# Substitutions in a nanobody designed against a Sel1 repeat protein

The target was a Sel1 repeat family protein from Avibacterium paragallinarum.

Target sequence: MVLLSFTVLGATPVFSQLNEDLIEQAILSGGEPLQQAFEAADRGEWHKAAKLFPPLAEQGNVGAQFMLAAMFNEGMGVKQDFQQATKWYAKAAEQGLAEAQFSLANAYHEGKGVKTR

Starting nanobody, numbered sequentially along the chain: QVKLEESGGGLVQAGGSLRLSCAASERTNFPPNMAWFRQAPGAEREFVAVINLIQRLTYYADSVKGRFTISRDNAKVTVYLQMNNLKREDTAVYFCAVSQKFRVVREAEEYDYWGQGTQVTVSS

Modelled complex:
Amino acid sequence: MVLLSFTVLGATPVFSQLNEDLIEQAILSGGEPLQQAFEAADRGEWHKAAKLFPPLAEQGNVGAQFMLAAMFNEGMGVKQDFQQATKWYAKAAEQGLAEAQFSLANAYHEGKGVKTR
Amino acid sequence: QVKLEESGGGLVQAGGSLRLSCAASERTNFPPNMAWFRQAPGAEREFVAVINLIQRLTYYADSVKGRFTISRDNAKVTVYLQMNNLKREDTAVYFCAVSQKFRVVREAEEYDYWGQGTQVTVSS
Repeated sequence: MVLLSFTVLGATPVFSQLNEDLIEQAILSGGEPLQQAFEAADRGEWHKAAKLFPPLAEQGNVGAQFMLAAMFNEGMGVKQDFQQATKWYAKAAEQGLAEAQFSLANAYHEGKGVKTR
Repeated sequence: QVKLEESGGGLVQAGGSLRLSCAASERTNFPPNMAWFRQAPGAEREFVAVINLIQRLTYYADSVKGRFTISRDNAKVTVYLQMNNLKREDTAVYFCAVSQKFRVVREAEEYDYWGQGTQVTVSS
């Protein structure tokens, strides 16, 4: 069991921390619940998607934030609400999602869901 | 309708590198999956790499893992495949493809639009 002696010799706290961080990042990237949400969207099951995306978006998942914004923008599974759409696009854009930055720019250009007063 | 244009193929010696580019035309919808597939003569088309732009995830075929890197230019609708440490087995026509599915997809049947392909030939 030669590998065990190497892991004991002082790299363990940093490697253990990084491994746990990677596991947490995989969970935060939305394992089973996120896959179910995107599957529902792919099938056009927007009422199911509307139940699944909000908690993922609240937890900071950028894909869920973008999808929830698009759903509010188009009224898919939720009542159309441009202010909610812009709110969620802005959160996803803040995380650097180019698709959300583009959608937010369009909202400003068209005066949808933004302060115009 | 998405139009795809590949570039960057060519002849390279084993151990060398190439970078493929795929430019997607303007689109009214986001194509969440942008992928590379390849086809050697007499073989079936095989998955190489995918980037899912909405989930911000990448996946690679086992045969290219650690040698190939898929990436995107955030300012352009362009995806790249950096191919390092090329082997004769990498010789194929490389195709860019996009899928409108939101989940990550790696099966060719899930891809809606295809480029014409670019030849990569790895010599010994």

All structures and effects of substitutions described here were inferred from computational predictions, and none was measured.

## 1. Positions 53 and 104

Changing L to S at position 53 in CDR2 and V to I at position 104 in CDR3 was computed to be favorable. L53 had only grazed target L97 and E99, whereas S53 hydrogen bonded to E99 in a shifted pose. Neither residue at position 104 made a steady contact, suggesting that the hydroxyl next to the acidic target residue mattered more. This variant became the parent.

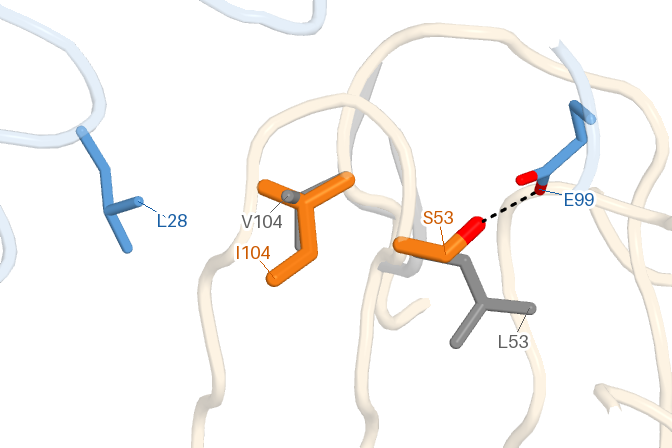
L to S at position 53 and V to I at position 104 (old side chains gray, new orange), with target L28 and E99 (blue) and the old binder laid onto the new pose. The close-ups each come from a single predicted structure, whose polar contacts are dashed; the text counts only contacts that most of the models share.

## 2. Positions 103 and 104

Two CDR3 substitutions, R to L at position 103 and I to L at position 104, were computed to be favorable together. As the pose shifted, position 103 traded a salt bridge with target D42 for packing against Q35, F38 and E39, keeping its backbone hydrogen bond to D42. Binder L104 reached target L18. The added nonpolar contact plausibly outweighed the lost charge pair, and both leucines were carried forward.

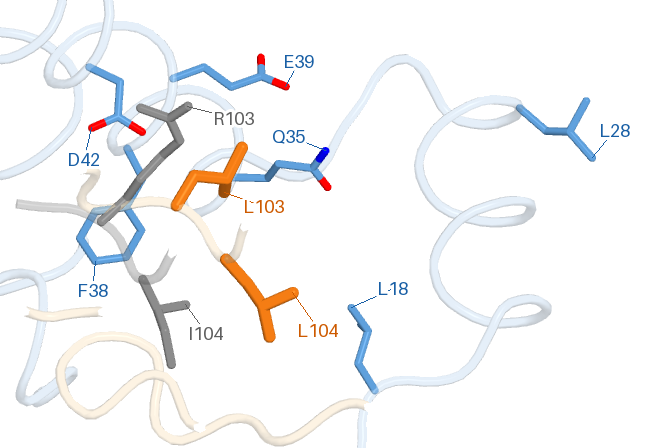
R to L at position 103 and I to L at position 104, with target L18, Q35, F38, E39 and D42.

## 3. Position 58

T to P at position 58 in CDR2 was computed to be strongly unfavorable. T58 had rested against target F15 and formed backbone hydrogen bonds with S16 and L18. Proline, which lacks an amide hydrogen, probably could not support that pairing and made no steady contact. The pose shifted, and new packing of binder N74 against target A98 did not compensate.

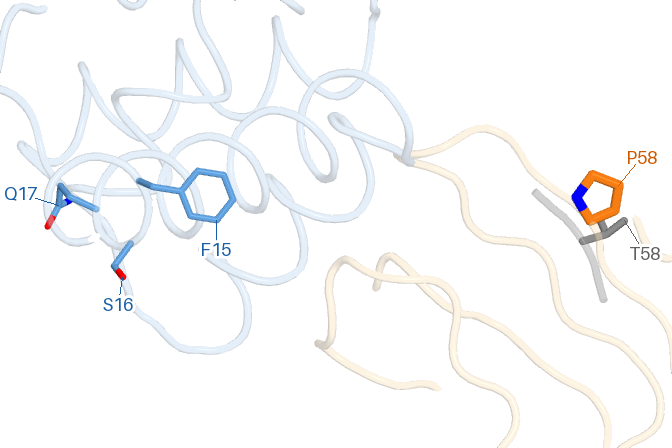
T to P at position 58, with target F15, S16 and Q17.

## 4. Positions 103 and 104

The combination of L to R at position 103 and L to V at position 104 was computed to be unfavorable. Restoring these starting residues shifted the pose and recovered the salt bridge to target D42, but sacrificed packing against Q35, F38, E39 and L18. This again supported the leucine pair without separating its members.

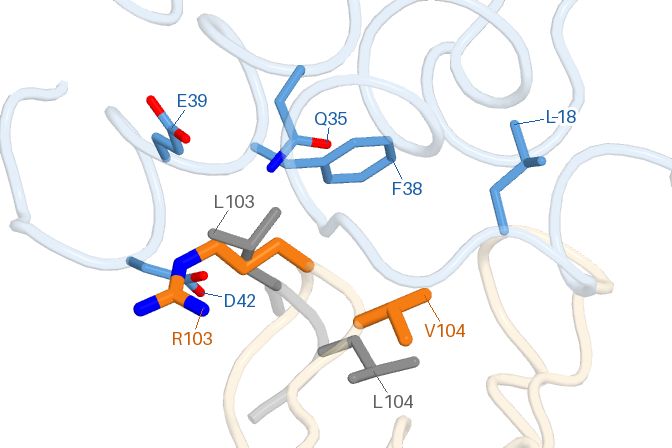
L to R at position 103 and L to V at position 104, with target L18, F38, E39 and D42.

## 5. Positions 57 and 58

In CDR2, L to F at position 57 with T to R at position 58 was computed to be unfavorable. Binder L57 had touched target S16, adjoining the backbone pairing made by T58. Neither larger replacement engaged the target steadily, although the shifted pose brought binder N74 against target A98.

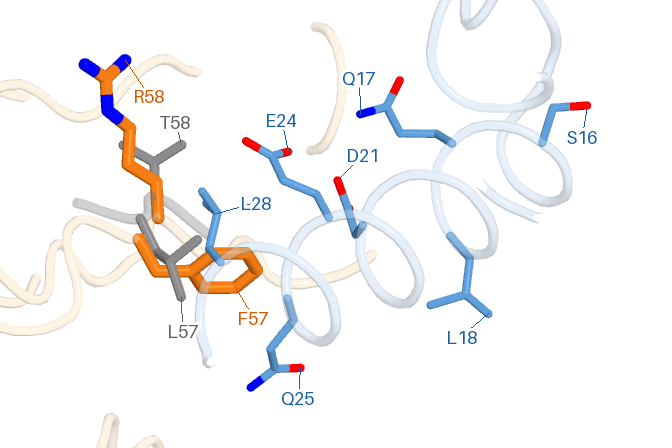
L to F at position 57 and T to R at position 58, with target S16, Q17 and L18.

## 6. Positions 53 and 103

A variant carrying S to N at position 53 and L to S at position 103 was computed to be unfavorable. N53 still hydrogen bonded to target E99. S103 added a hydrogen bond to target D42 and still touched F38, but lost Q35 and E39. The pose shifted, and binder L57 met target I27. Reduced packing at position 103 was a plausible cause, though the asparagine may have contributed.

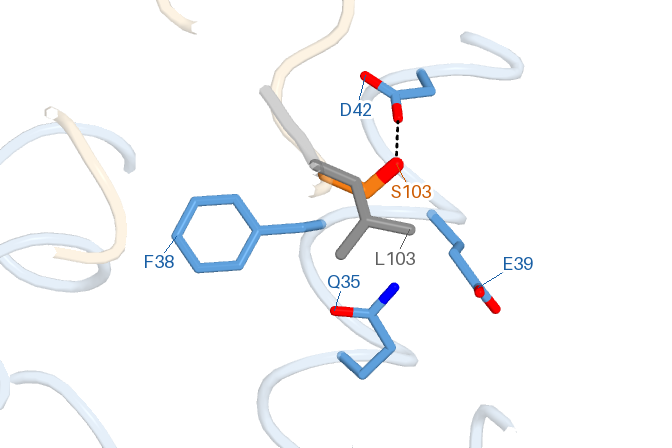
L to S at position 103, with target Q35, F38, E39 and D42.

## 7. Positions 102 and 106

F to V at position 102 and R to Q at position 106, both in CDR3, were computed to be jointly unfavorable. Binder F102 had lain against target F38, A41, D42 and M67, with a backbone hydrogen bond to D42. Valine kept these contacts and added target W46, while Q106 lost only a marginal contact with target E20. The nanobody adopted a different pose, but the contacts themselves did not explain the decline.

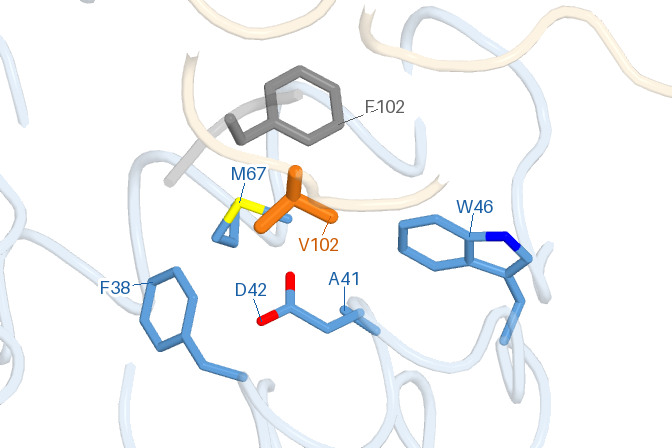
F to V at position 102, with target F38, A41, D42, W46 and M67.

## 8. Positions 51 and 53

Pairing I to N at position 51 with S to F at position 53 was computed to be highly unfavorable. Position 51, also in CDR2, lost its contact with target F15. F53 packed against target F66, L97 and E99 but could not supply the serine's hydrogen bond. In the shifted pose, binder I54 exchanged target E99 for M67, and binder R56 lost its hydrogen bond to target Q95, suggesting a wider disturbance of the loop.

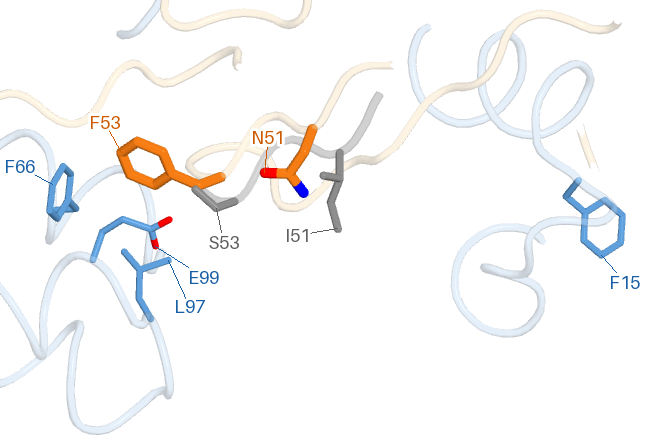
I to N at position 51 and S to F at position 53, with target F15, F66, L97 and E99.

## 9. Positions 58 and 59

T to W at position 58 with Y to I at position 59 was computed to be unfavorable. In the parent, CDR2 residue Y59 had packed against target L18 and E20 and hydrogen bonded to E20. Neither new residue held a steady contact, so both positions lost their attachment to the target's N-terminal segment.

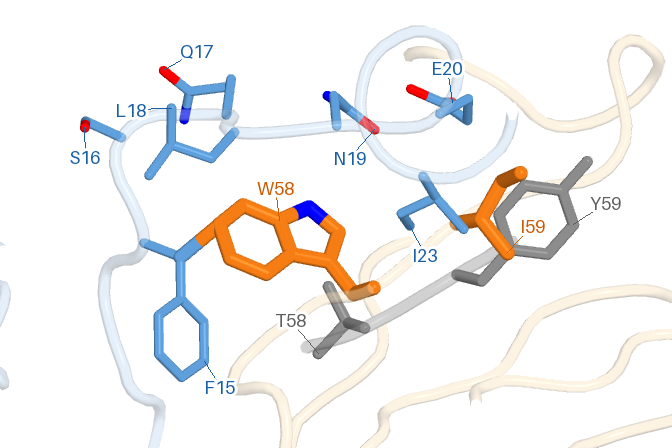
T to W at position 58 and Y to I at position 59, with target F15, S16, L18 and E20.

## 10. Positions 102 and 104

Together, F to L at position 102 and L to V at position 104 were computed to be strongly unfavorable. No reliable pose emerged, so new contacts could not be assigned. The smaller side chains may have fitted poorly against target F38, A41 and M67 at one site and L18 at the other.

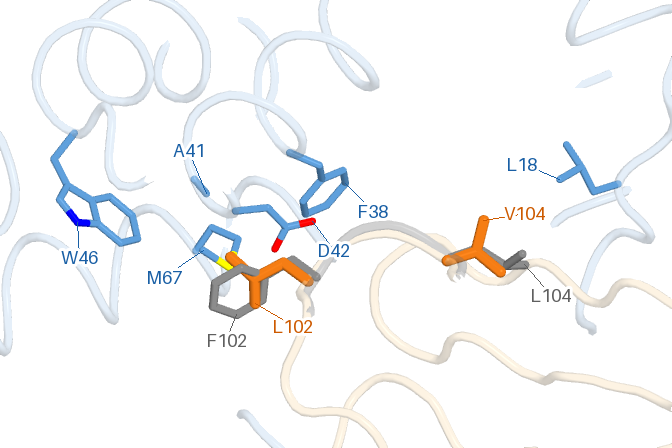
F to L at position 102 and L to V at position 104, laid onto the parent's pose, with target L18, F38, A41, D42 and M67.

## 11. Positions 58 and 103

Changing T to L at position 58 and L to A at position 103 was computed to be markedly unfavorable. L58 lost the contacts with target F15, S16 and L18. A103 retained target F38 and the backbone hydrogen bond to D42, but its methyl group no longer reached Q35 or E39. The pose shifted, and binder I54 left target G63. Losses in either loop could have been responsible.

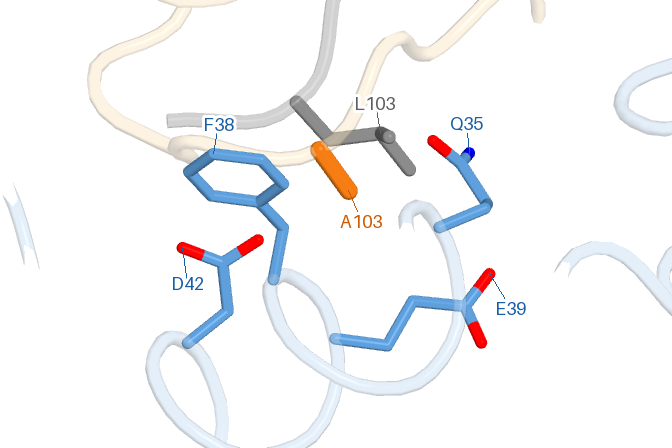
L to A at position 103, with target Q35, F38, E39 and D42.

## 12. Positions 53 and 106

S to Q at position 53, accompanied by R to N at position 106, was computed to be highly unfavorable. Although polar, Q53 touched target E99 without hydrogen bonding to it, and the pose shifted. Position 106 gave up only its faint contact with target E20, so the extra length of glutamine was the likelier problem.

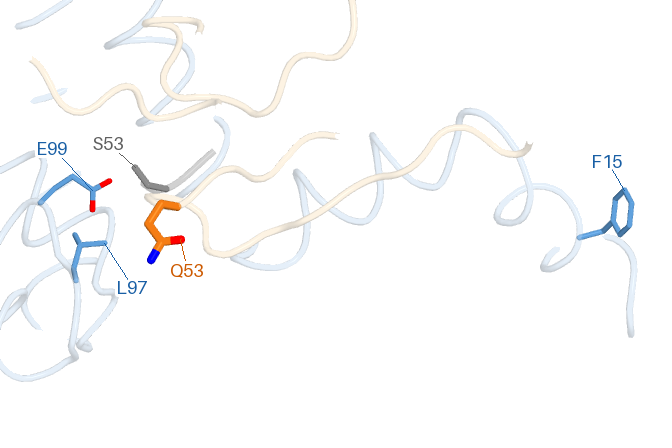
S to Q at position 53, with target F15, L97 and E99.

## 13. Positions 56 and 101

R to S at position 56 in CDR2 and K to R at position 101 in CDR3 were computed to be unfavorable in combination. S56 kept its contacts with target F15 and S16, but lost P13, V62 and the hydrogen bond to the Q95 backbone. R101 added a salt bridge to target D42, against which the lysine had only packed. Binder I54 and L103 gained packing with target M67 and D42, respectively, while binder F102 lost target F38.

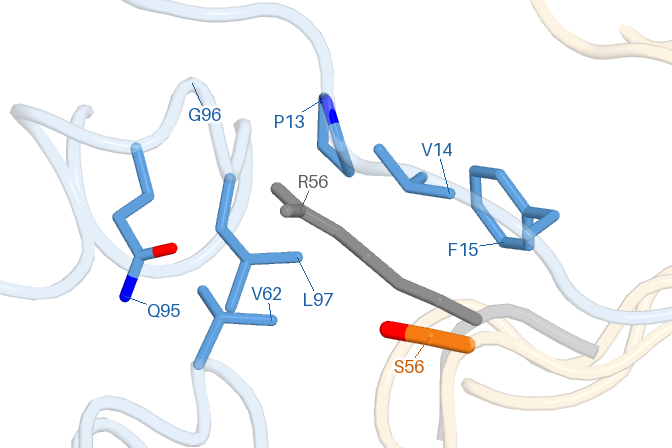
R to S at position 56, with target P13, F15, V62 and Q95.

## 14. Positions 55 and 103

The variant with Q to I at position 55 in CDR2 and L to H at position 103 was computed to be strongly unfavorable. Both parent residues had packed against target F38. Placing a branched side chain and a polar ring there may have disrupted that packing, but the complex was too uncertain to establish this.

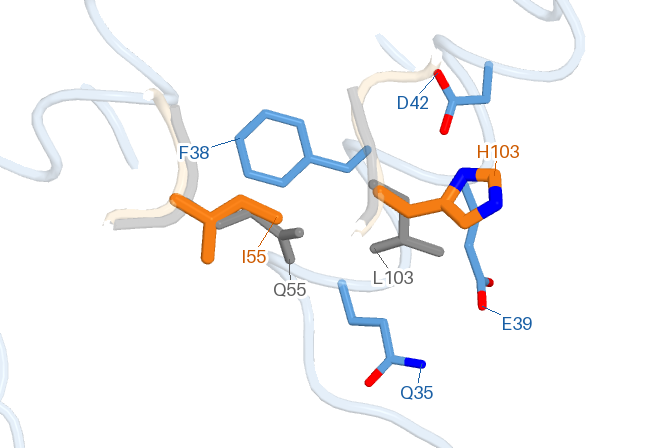
Q to I at position 55 and L to H at position 103, laid onto the parent's pose, with target Q35, F38, E39 and D42.

## 15. Position 56

R to Q at position 56 was computed to be roughly neutral, and the parent was retained. Q56 still touched target V62, but lost packing with P13 and F15 and hydrogen bonds to S16 and Q95. Those contacts therefore appeared dispensable. Serine in variant 13 had lost target V62, a possible reason for the difference, although a second substitution confounded that comparison.

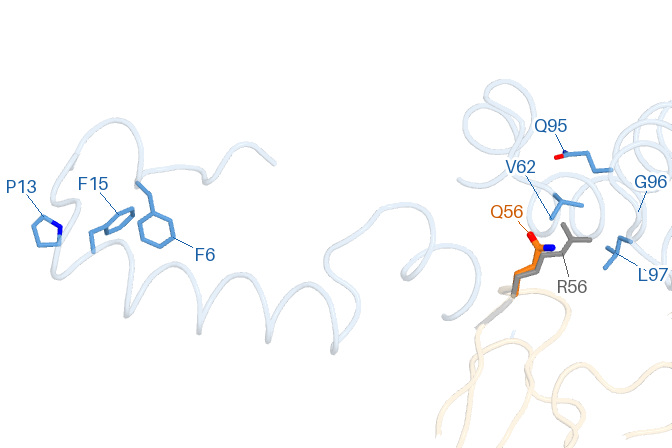
R to Q at position 56, with target P13, F15, V62 and Q95.

## 16. Position 53

On its own, S to L at position 53 was computed to be strongly unfavorable. The hydrogen bond to target E99 gave way to glancing contact with L97 and E99, and new packing of binder F30 against target A98 did not offset it. This reversion isolated the serine's value, consistent with a preference for a small hydrogen bond donor beside the carboxylate.

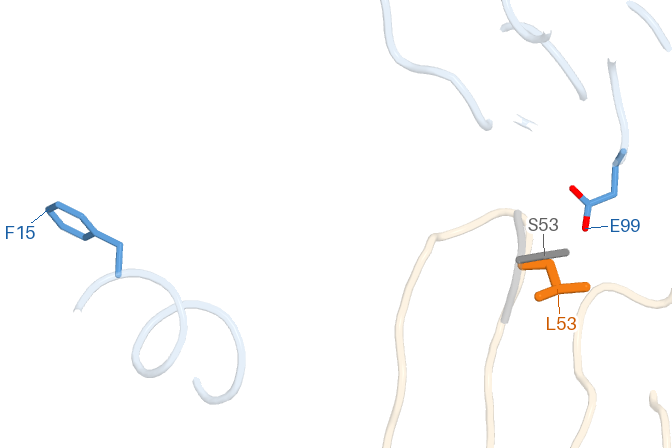
S to L at position 53, with target F15 and E99.

## 17. Position 54

I to L at position 54 in CDR2 was computed to be favorable, and the variant became the parent. L54 kept target F38 and F66 while releasing G63 and E99. The pose shifted, bringing binder F30 against target A98 and binder F102 against target W46. Moving the side chain's branch point outward may have let the neighboring loops settle more closely.

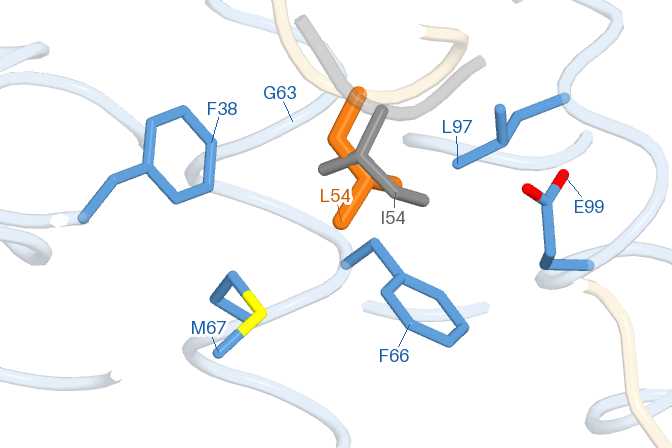
I to L at position 54, with target F38, G63, F66 and E99.

## 18. Positions 30 and 54

F to L at position 30 in CDR1 with L to S at position 54 was computed to be highly unfavorable. Binder F30 had covered target A98, E99 and F102, while binder L54 had lain against target F38 and F66. The variant could not be placed with confidence. Loss of hydrophobic surface was a plausible cause, but the two substitutions were not tested separately.

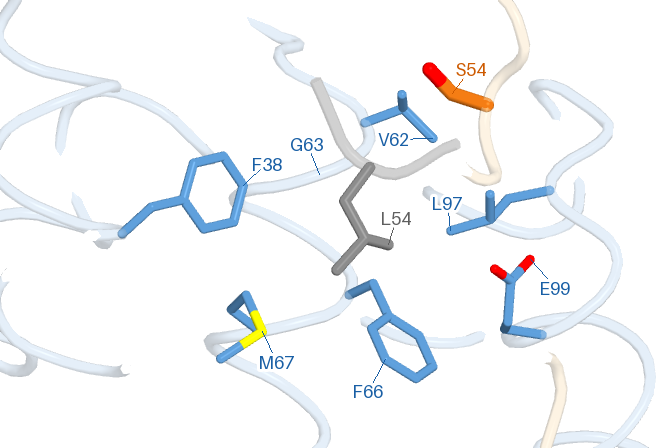
L to S at position 54, laid onto the parent's pose, with target F38, F66 and M67.

## Final design and predicted preferences

Variant 17 was the best design, differing from the start by S53, L54, L103 and L104. It was computed to be far more favorable than the starting nanobody, with moderate confidence in the predicted interface.

Final sequence: QVKLEESGGGLVQAGGSLRLSCAASERTNFPPNMAWFRQAPGAEREFVAVINSLQRLTYYADSVKGRFTISRDNAKVTVYLQMNNLKREDTAVYFCAVSQKFLLVREAEEYDYWGQGTQVTVSS

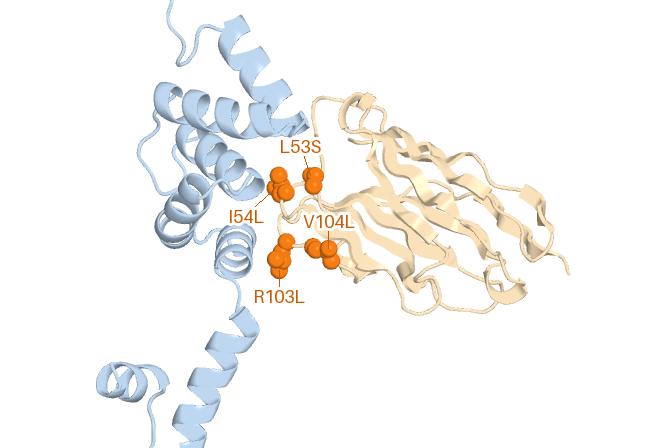
The final complex, with the target pale blue, the binder pale orange and side chains that differ from the start as orange spheres.

The predictions favored hydrophobic packing around target F38. Leucine at binder position 54 met target F38 and F66, phenylalanine at 102 spanned target F38, A41, D42, W46 and M67, and leucine at 103 covered target Q35, F38 and E39. Support for the residues at 102, 103 and 104 came only from paired substitutions. Binder F30 and Q55 supplied further packing.

The favored polar contacts centered on two acidic target residues. D42 hydrogen bonded to the binder backbone at 102 and 103 and lay against binder K101, while E99 engaged binder S53 and formed a salt bridge with framework R72. Serine was clearly preferred at 53, whereas position 56 accepted arginine or glutamine.

The predictions disfavored larger residues at 53, variants that shrank the hydrophobic side chains, and trading packing for a salt bridge to target D42. They also disfavored every variant that replaced binder T58, although its pairing with the target's N-terminal segment was not among the final design's main contacts.